# A helical minibinder against a phage gp6-like head-tail connector protein

A phenylalanine near the end of a helix lay at the heart of the binding site on the phage gp6-like head-tail connector protein of the Sinorhizobium/Ensifer group. Mostly nonpolar side chains surrounded its ring, with an arginine and an aspartate at the margins. A 92-residue minibinder covered this surface with its third and fourth helices.

Target sequence: MTDLPTVQALIDAHRAAMERYDGLPDGDVPDDIEAEMMTTAEALCVYRPATIEGVHLKAAYMSDCFVFVGGEGGDPDFTRAQLVSGFLPAPTA

Starting binder: SAEEFLEELKSKVEEMDLDEEEIEKMSDKELKKFRKKVFNLIVELYAKVQEEPGEFSEEEIESVLKDLAKLLFKMGVVKKKKKEKKKKKKKQ

Modelled complex:
């Protein structure tokens, strides 16, 4: 219950970065805009929600957003490892 | 039992494994529906693990999640994005 604001904040950050990315003309994407999109996607991806409600919220957003489900270039295992890590149960300390 | 749950889940994942040709024929709506199915299975695994703490090893959970992640990457979402990035003009 308490971790929903954290999950929502991570979602909001990625959504805003993605909107900036999508607002650009096709072709040339500035490095900082692309980096922000990838950084916010990574932050959401690796975050382990502590509640089933948080997992639901994260999964619903990720199912709609497809940009971070794959690695850039030739390193897809790195992004897969991050996806896997973010859905492991959070340890209770 | 936890072993039966994981085995059944892995069986579902294998049934959902499509060839790249089949994935390329899927519409955007079909891809989204398939993607939602995969994430729903992730949520089911998480819920089951929380209902039965101590019944699943991290290695077992990680193994199933890796299989689910491979389905997501296979579905062409990354492929569409990489096609767009393949046209990058970031040289000189």
């Amino acid at each position: 219950m308490t971790d929903l604001p954290t999950v929502q904040a991570l979602i909001d950050a990625h959504r805003a970065a993605m909107e900036r990315y999508d607002g650009l003309p096709d072709g040339d994407v500035p490095d900082d805009i692309e980096a922000e999109m990838m950084t916010t996607a990574e932050a959401l991806c690796v975050y382990r929600p502590a509640t089933i409600e948080g997992v639901h919220l994260k999964a619903a957003y990720m199912s709609d957003c497809f940009v971070f489900v794959g690695g850039e270039g030739g390193d897809p295992d790195f992004t897969r490892a991050q996806l896997v890590s973010g859905f492991l149960p959070a340890p209770t300390a | 039992s936890a072993e039966e749950f994981l085995e059944e889940l892995k069986s579902k994942v294998e049934e959902m494994d499509l060839d790249e040709e089949e994935i390329e024929k899927m519409s955007d709506k079909e891809l989204k529906k398939f993607r939602k199915k995969v994430f729903n299975l992730i949520v089911e695994l998480y819920a089951k693990v929380q209902e039965e703490p101590g019944e699943f090893s991290e290695e077992e959970i990680e193994s199933v999640l890796k299989d689910l992640a491979k389905l997501l990457f296979k579905m062409g979402v990354v492929k569409k994005k990489k096609k767009e990035k393949k046209k990058k003009k970031k040289k000189q």

All structures and outcomes here were computed, not measured, and real binding may differ. Each mutant was made from the best design up to that point, called the working design, and compared with it.

## I42K+Y46F

Binder Ile42 rested on that central ring, target Phe87. Binder Tyr46 lay against target Ile52, Val55 and Pro89 and hydrogen-bonded to the backbone of Pro49. Versus the starting design, the mutant was predicted to be a far weaker binder. It could not be placed reliably on the target. Burying a lysine charge beside Phe87 was a plausible cause, although the tyrosine hydroxyl was lost too.

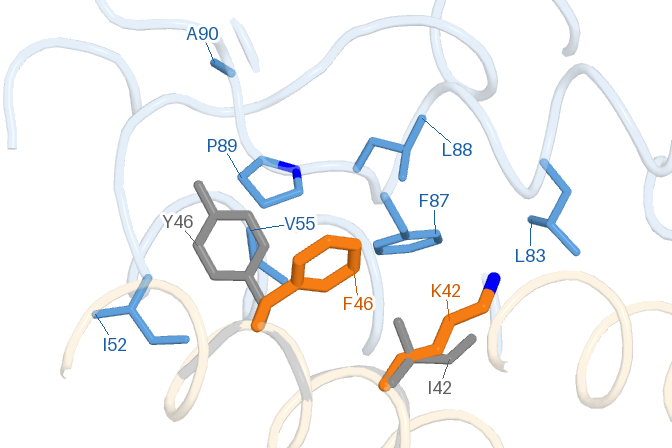
I42K+Y46F overlaid on the earlier pose near target Ile52, Val55, Phe87 and Pro89, with old side chains gray, new ones orange and target residues blue. Each close-up shows one of several predicted models, with close polar atoms joined by dashes; the text counts only contacts that most of the models share.

## Y46M+K66E

Binder Tyr46 was again replaced, along with Lys66, which only grazed target Val84. The model indicated improved binding, and this mutant became the working design. In a shifted pose, Met46 met target Val55, Phe87 and Pro89, Glu66 formed a salt bridge with target Arg80, and binder Gln50 reached target Ile52. Flexible nonpolar packing and a complementary charge may both have helped.

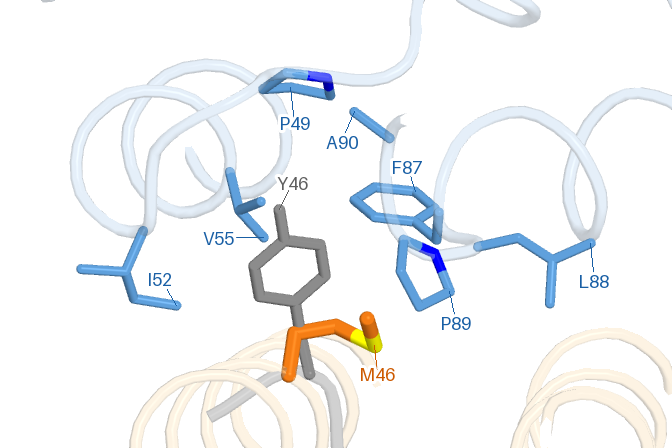
Y46M among target Ile52, Val55, Phe87 and Pro89.

## E58A+K89M

On the binder's fourth helix, Glu58 brushed target Leu88 and Lys89 touched target Asp26. Incorporating E58A+K89M was expected to leave affinity about the same, and the pair was not kept. Neither new residue held a lasting contact, suggesting that the original peripheral contacts had contributed little.

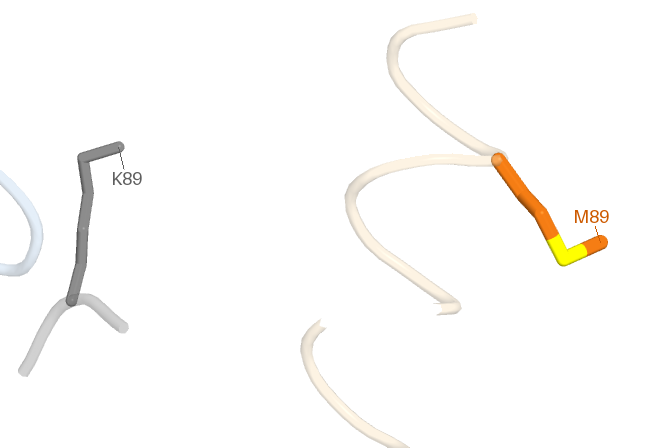
K89M, with the old binder overlaid on the new pose and no target residue near enough to draw.

## R35K+M46F

Binder Arg35 lay against target Ser63 and hydrogen-bonded to its backbone, while Met46 touched target Val55, Phe87 and Pro89. Placed in the working design, these mutations left predicted binding roughly where it was, and were set aside. Lys35 bonded to the backbone of target Phe66 instead. As the pose shifted, Phe46 gained target Thr51 and Ile52 but left Phe87, apparently an even trade. This tolerance of phenylalanine made I42K the likelier culprit in the first mutant.

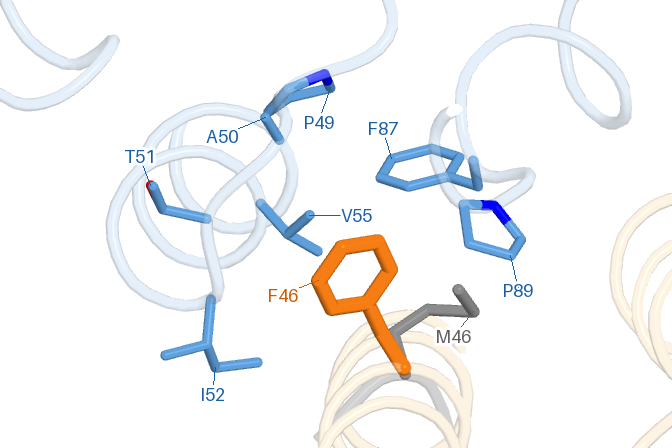
M46F beside target Thr51, Ile52, Val55, Phe87 and Pro89.

## R35I+K80N

Binder Arg35, the partner of target Ser63, was mutated together with Lys80, which touched target Gly71. The binder bearing both was modelled to engage about as tightly as the working design, which was retained. Ile35 met target Ser63 and Phe66, and Asn80 added a hydrogen bond to the backbone of target Gly70. These contacts may have offset the loss of the arginine's hydrogen bond.

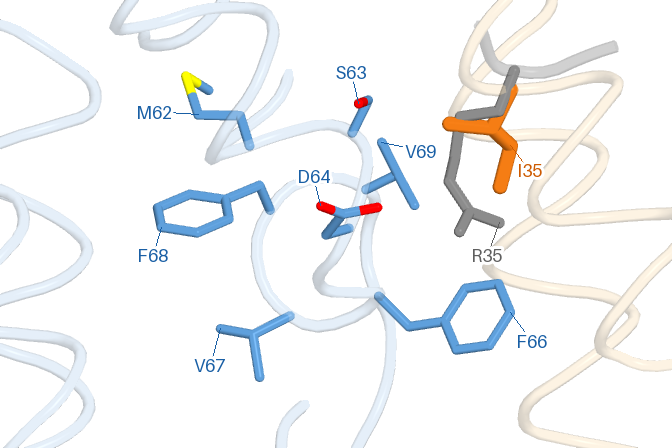
R35I near target Ser63, Phe66 and Val69.

## I61V+E66K

Binder Ile61 sat against target Leu88 and Pro89, and Glu66 paired with target Arg80. Versus the working design, this mutant was predicted to be the weaker binder. The pose moved, the shorter Val61 lost steady contact, and Lys66 lay on target Val84 with no salt bridge. Either the lost packing or the charge reversal could have been responsible.

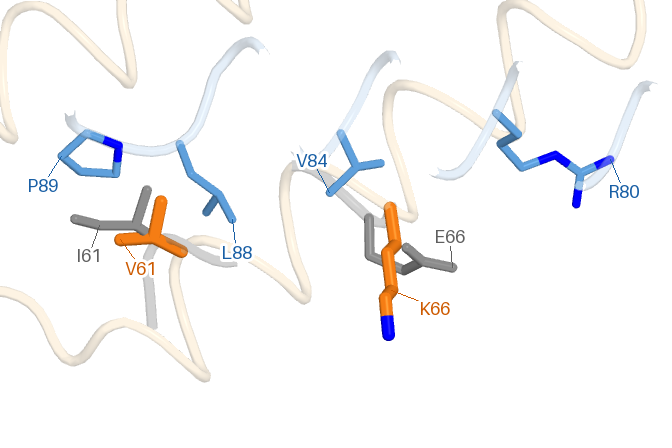
I61V+E66K with target Arg80, Val84, Leu88 and Pro89.

## L72Y+G76H

Binder Leu72 contacted target Leu83, while Gly76 scarcely reached target Gly71. The computed result was impaired binding. Both new rings nevertheless touched target Phe66 and hydrogen-bonded to the target backbone, Tyr72 at Val67 and His76 at Val69. Meanwhile binder Phe73 lost target Phe78 and Leu83, so the added bulk may have disturbed packing worth more than the new bonds.

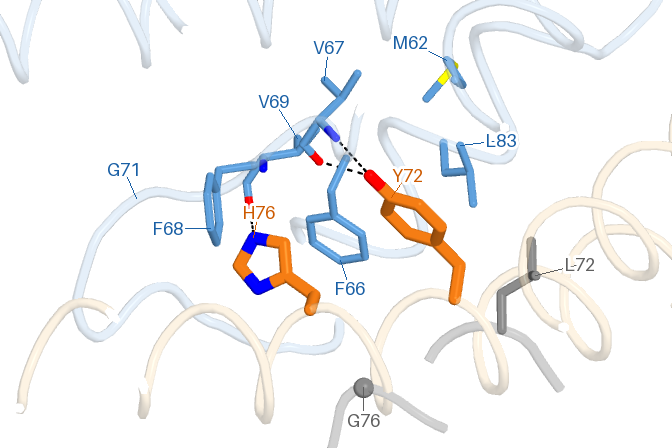
L72Y+G76H near target Phe66, Val67, Val69 and Leu83.

## F39D+E58W

Binder Phe39 occupied a pocket formed by target Ala59, Met62, Ser63 and Phe87, whereas Glu58 merely skirted target Leu88. Incorporating F39D+E58W was expected to reduce affinity greatly. No dependable pose emerged. Aspartate was the likelier cause, since it would leave the pocket underfilled and strip water from a charge with no partner.

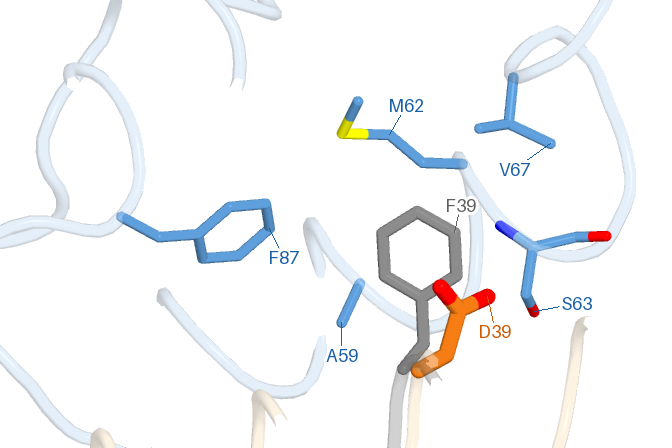
F39D overlaid on the earlier pose, among target Ala59, Met62, Ser63 and Phe87.

## F39L+A47R

The pocket residue Phe39 was changed along with binder Ala47, which touched target Ile52. In the working design, the pair shifted predicted binding unfavorably. Leu39 kept target Ala59, Met62 and Ser63 but fell short of Phe87, and Arg47 still touched Ile52. The missing aromatic contact offered one explanation, and a charge beside a nonpolar residue another.

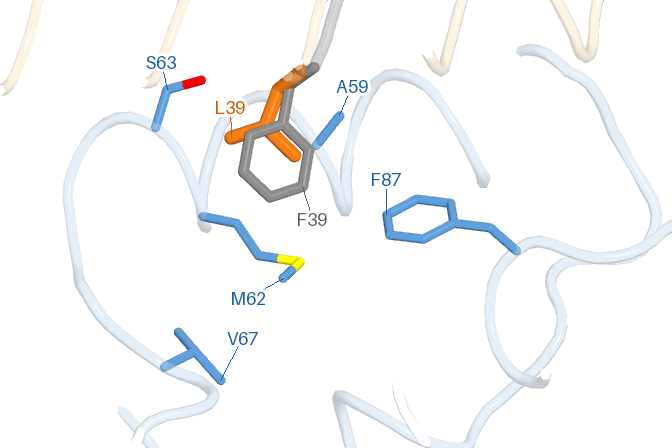
F39L with target Ala59, Met62, Ser63 and Phe87.

## F73L+K88D

Binder Phe73 nestled among target Phe78, Thr79, Arg80 and Leu83, while Lys88 had no stable partner. The binder bearing these mutations was predicted to engage less tightly than the working design. Leu73 no longer reached Phe78, and Asp88 stayed free of the target. The smaller side chain at position 73 probably filled its site less completely.

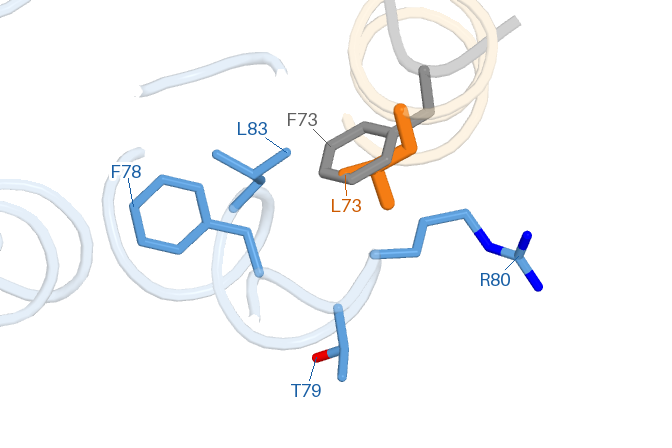
F73L against target Phe78, Thr79, Arg80 and Leu83.

## L65E+F73N

Binder Leu65 covered target Val84, Phe87 and Leu88, two helical turns from Phe73 and its site around target Leu83. Versus the working design, the mutant was computed to be much the weaker binder. Glu65 lost Phe87, Asn73 retained only target Arg80, and binder Glu66 lost its salt bridge in the altered pose. Polar groups at both positions likely undermined the nonpolar face of the fourth helix.

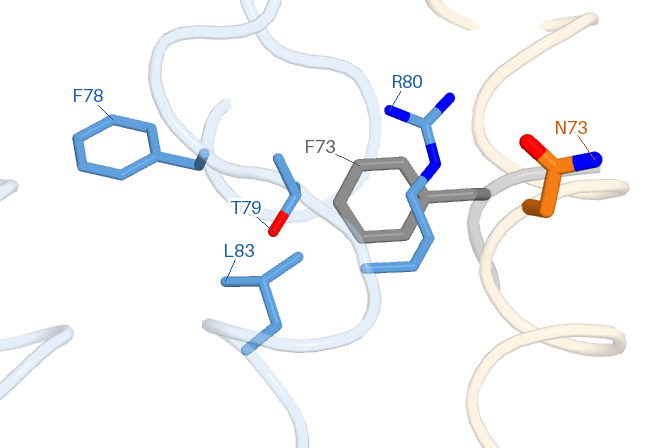
F73N beside target Phe78, Thr79, Arg80 and Leu83.

## E62Y+K90H

Binder Glu62 made glancing contact with target Val84 and Leu88, and Lys90 held no regular contact. The model reported essentially unaltered binding, and neither mutation was carried forward. Tyr62 settled onto Val84 and Leu88, while His90 remained unengaged. Binder Ala69 lost target Leu83, which may have cancelled any gain.

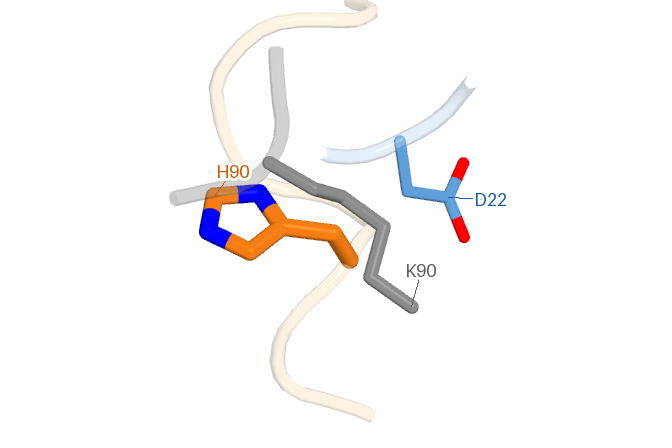
K90H near target Asp22, with the old binder overlaid on the new pose.

## I61L+K90A

Binder Ile61, lying on target Leu88 and Pro89, was mutated with the unengaged Lys90. Incorporating the pair was not expected to alter affinity appreciably, so the working design stood. Leu61 kept only Pro89, but in a shifted pose binder Glu62 took up Leu88 and binder Lys80 paired with target Asp75. The interface seemed to compensate by rearranging.

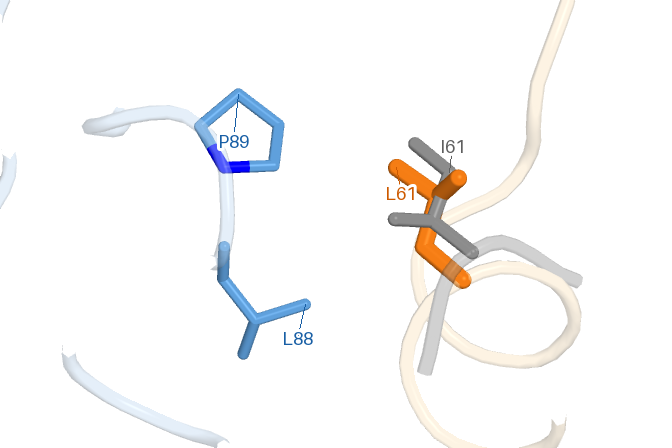
I61L next to target Leu88 and Pro89.

## R35L+A69Q

Binder Arg35 bonded to target Ser63, and the small Ala69 fitted against target Arg80 and Leu83. Introduced into the working design, the mutations moved computed binding in an unfavorable direction. Leu35 touched target Ser63, Phe66 and Val69. Gln69 kept the alanine's partners, but binder Lys70 lost target Arg80, and binder Phe73 lost target Phe78 and Thr79. Because position 35 had tolerated isoleucine, crowding by glutamine seemed the likelier cause.

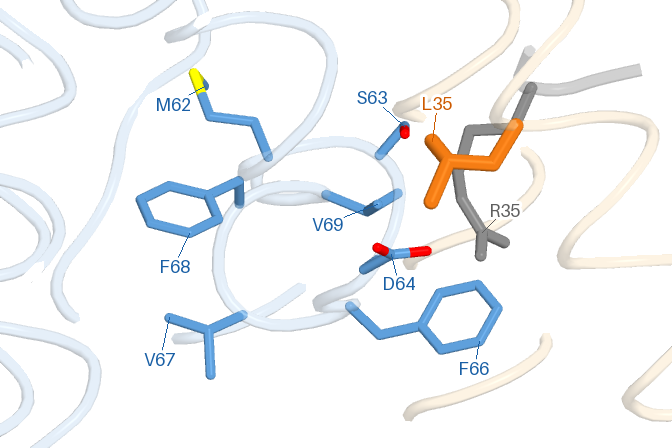
R35L near target Ser63, Phe66 and Val69.

## K36R+F39Y

Binder Lys36 lightly touched target Ser63 and Asp64, a turn away from Phe39 in its pocket. The binder bearing K36R+F39Y was predicted to engage about as tightly as the working design, and was not adopted. Tyr39 preserved the pocket contacts, including target Phe87, consistent with a preference for an aromatic ring. Arg36 gained a salt bridge to Asp64 as binder Lys32 lost its own.

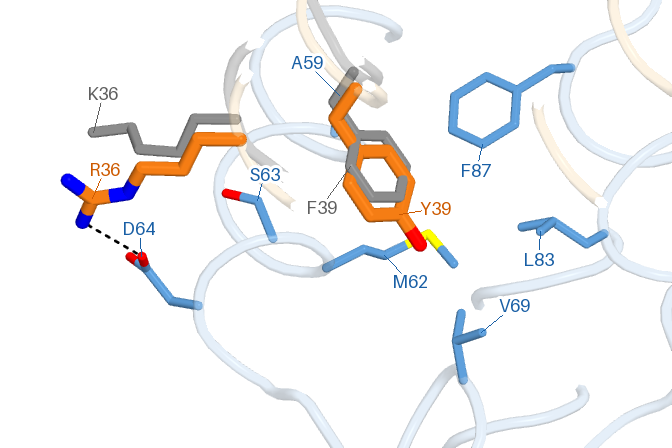
K36R+F39Y with target Ala59, Met62, Ser63, Asp64 and Phe87.

## R35W+F39S

Binder Arg35 and Phe39 shared target Ser63, with the ring also reaching Ala59, Met62 and Phe87. Versus the working design, this mutant was predicted to bind far more weakly. Ser39 touched only Ala59. Trp35 spread over target Met62, Ser63 and Val69, but bulk nearby apparently could not make up for a vacated pocket.

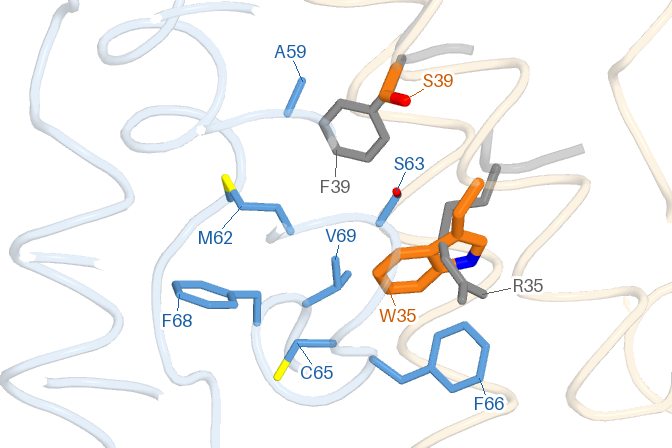
R35W+F39S among target Ala59, Met62, Ser63 and Val69.

## E66P+K87Q

Binder Glu66 supplied the salt bridge to target Arg80, whereas Lys87 had no persistent contact. The model pointed to severely impaired binding. Pro66 touched target Val84, and Gln87 found no partner. Besides removing the charge pair, proline lacks a backbone amide hydrogen and may have destabilized the fourth helix, which would explain a larger penalty than that of the mutant carrying E66K.

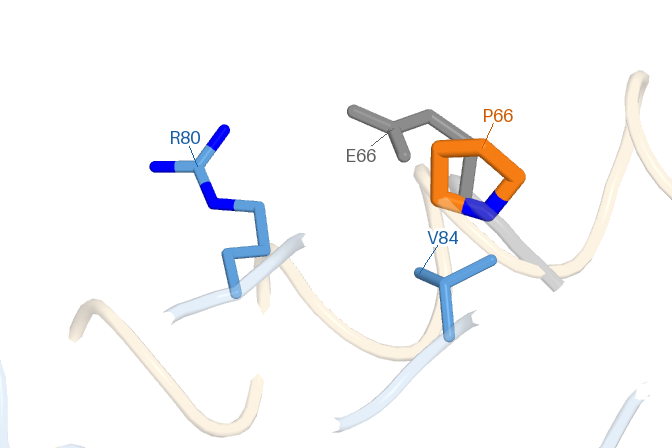
E66P beside target Arg80 and Val84.

## R35I+Q50H

On the binder's third helix, Arg35 and Gln50 hydrogen-bonded to the target backbone at Ser63 and Ile52, respectively. Incorporating R35I+Q50H was expected to boost affinity, and this became the working design. Ile35 lay against target Ser63, Phe66 and Val69, and His50 against target Thr51. Binder Asp28 and Leu31 also closed onto Phe66, while Lys32 exchanged its salt bridge with target Asp64 for a bond to that residue's backbone. Better coverage of Phe66 may have helped, but R35I had been neutral alongside K80N, so His50 or the combination may have mattered.

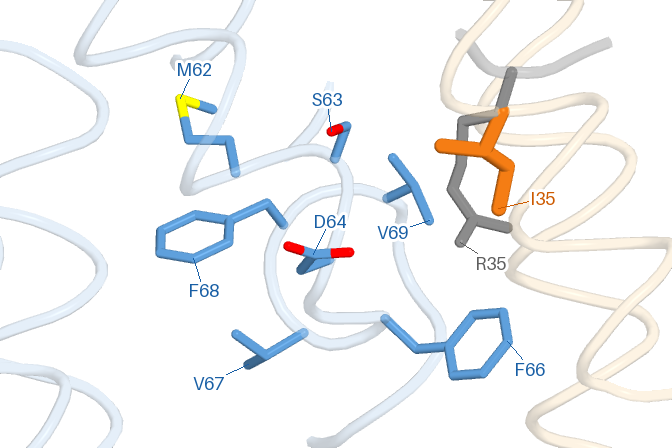
R35I with target Ser63, Asp64, Phe66 and Val69.

## V13A+M75V

Neither binder Val13, in the first helix, nor Met75, in the fourth, touched the target consistently. Placed in the working design, the mutations shifted predicted binding favorably, and both were kept. Val75 joined the cluster around target Phe66, and binder Leu65 regained a contact with target Val84 lost in the preceding step. The added packing was a plausible cause, though Ala13, still without a contact, could have acted through the binder's fold.

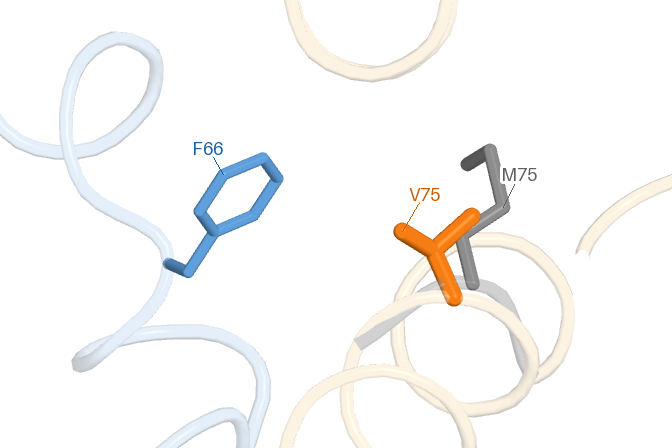
M75V beside target Phe66.

## The resulting design

The best design carried Y46M+K66E, R35I+Q50H and V13A+M75V. It was predicted to bind far better than the starting binder, and its interface was modelled with confidence.

Final binder: SAEEFLEELKSKAEEMDLDEEEIEKMSDKELKKFIKKVFNLIVELMAKVHEEPGEFSEEEIESVLEDLAKLLFKVGVVKKKKKEKKKKKKKQ

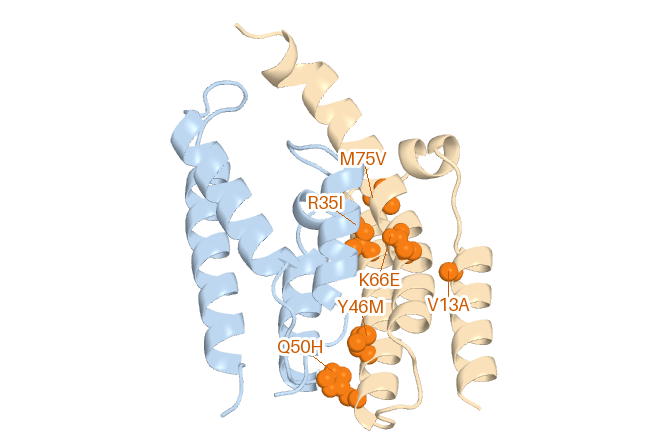
The whole final complex, with the target pale blue, the binder pale orange and side chains that differ from the start as orange spheres.

## What the target asked of a binder

The predictions favored a nonpolar core around target Phe87, supplied by binder Phe39, Ile42, Met46 and Leu65. Position 39 was best served by phenylalanine or tyrosine, and position 46 accepted methionine or phenylalanine. Along the fourth helix, they favored Phe73 against target Thr79, Arg80 and Leu83, isoleucine or leucine at position 61, and glutamate at position 66 opposite Arg80. At the edges, the best design set the branched Ile35 and Val75 against target Phe66, and His50 against target Thr51. Since mutations came in pairs, these individual preferences remained inferences.

The predictions disfavored mutants with charged or small polar residues at binder positions 39, 42, 65 or 73, leucine in place of Phe39 or Phe73, added bulk at 69 or at 72 and 76 together, and lysine or proline at 66. New contacts at the rim did not appear to repay lost packing in the core.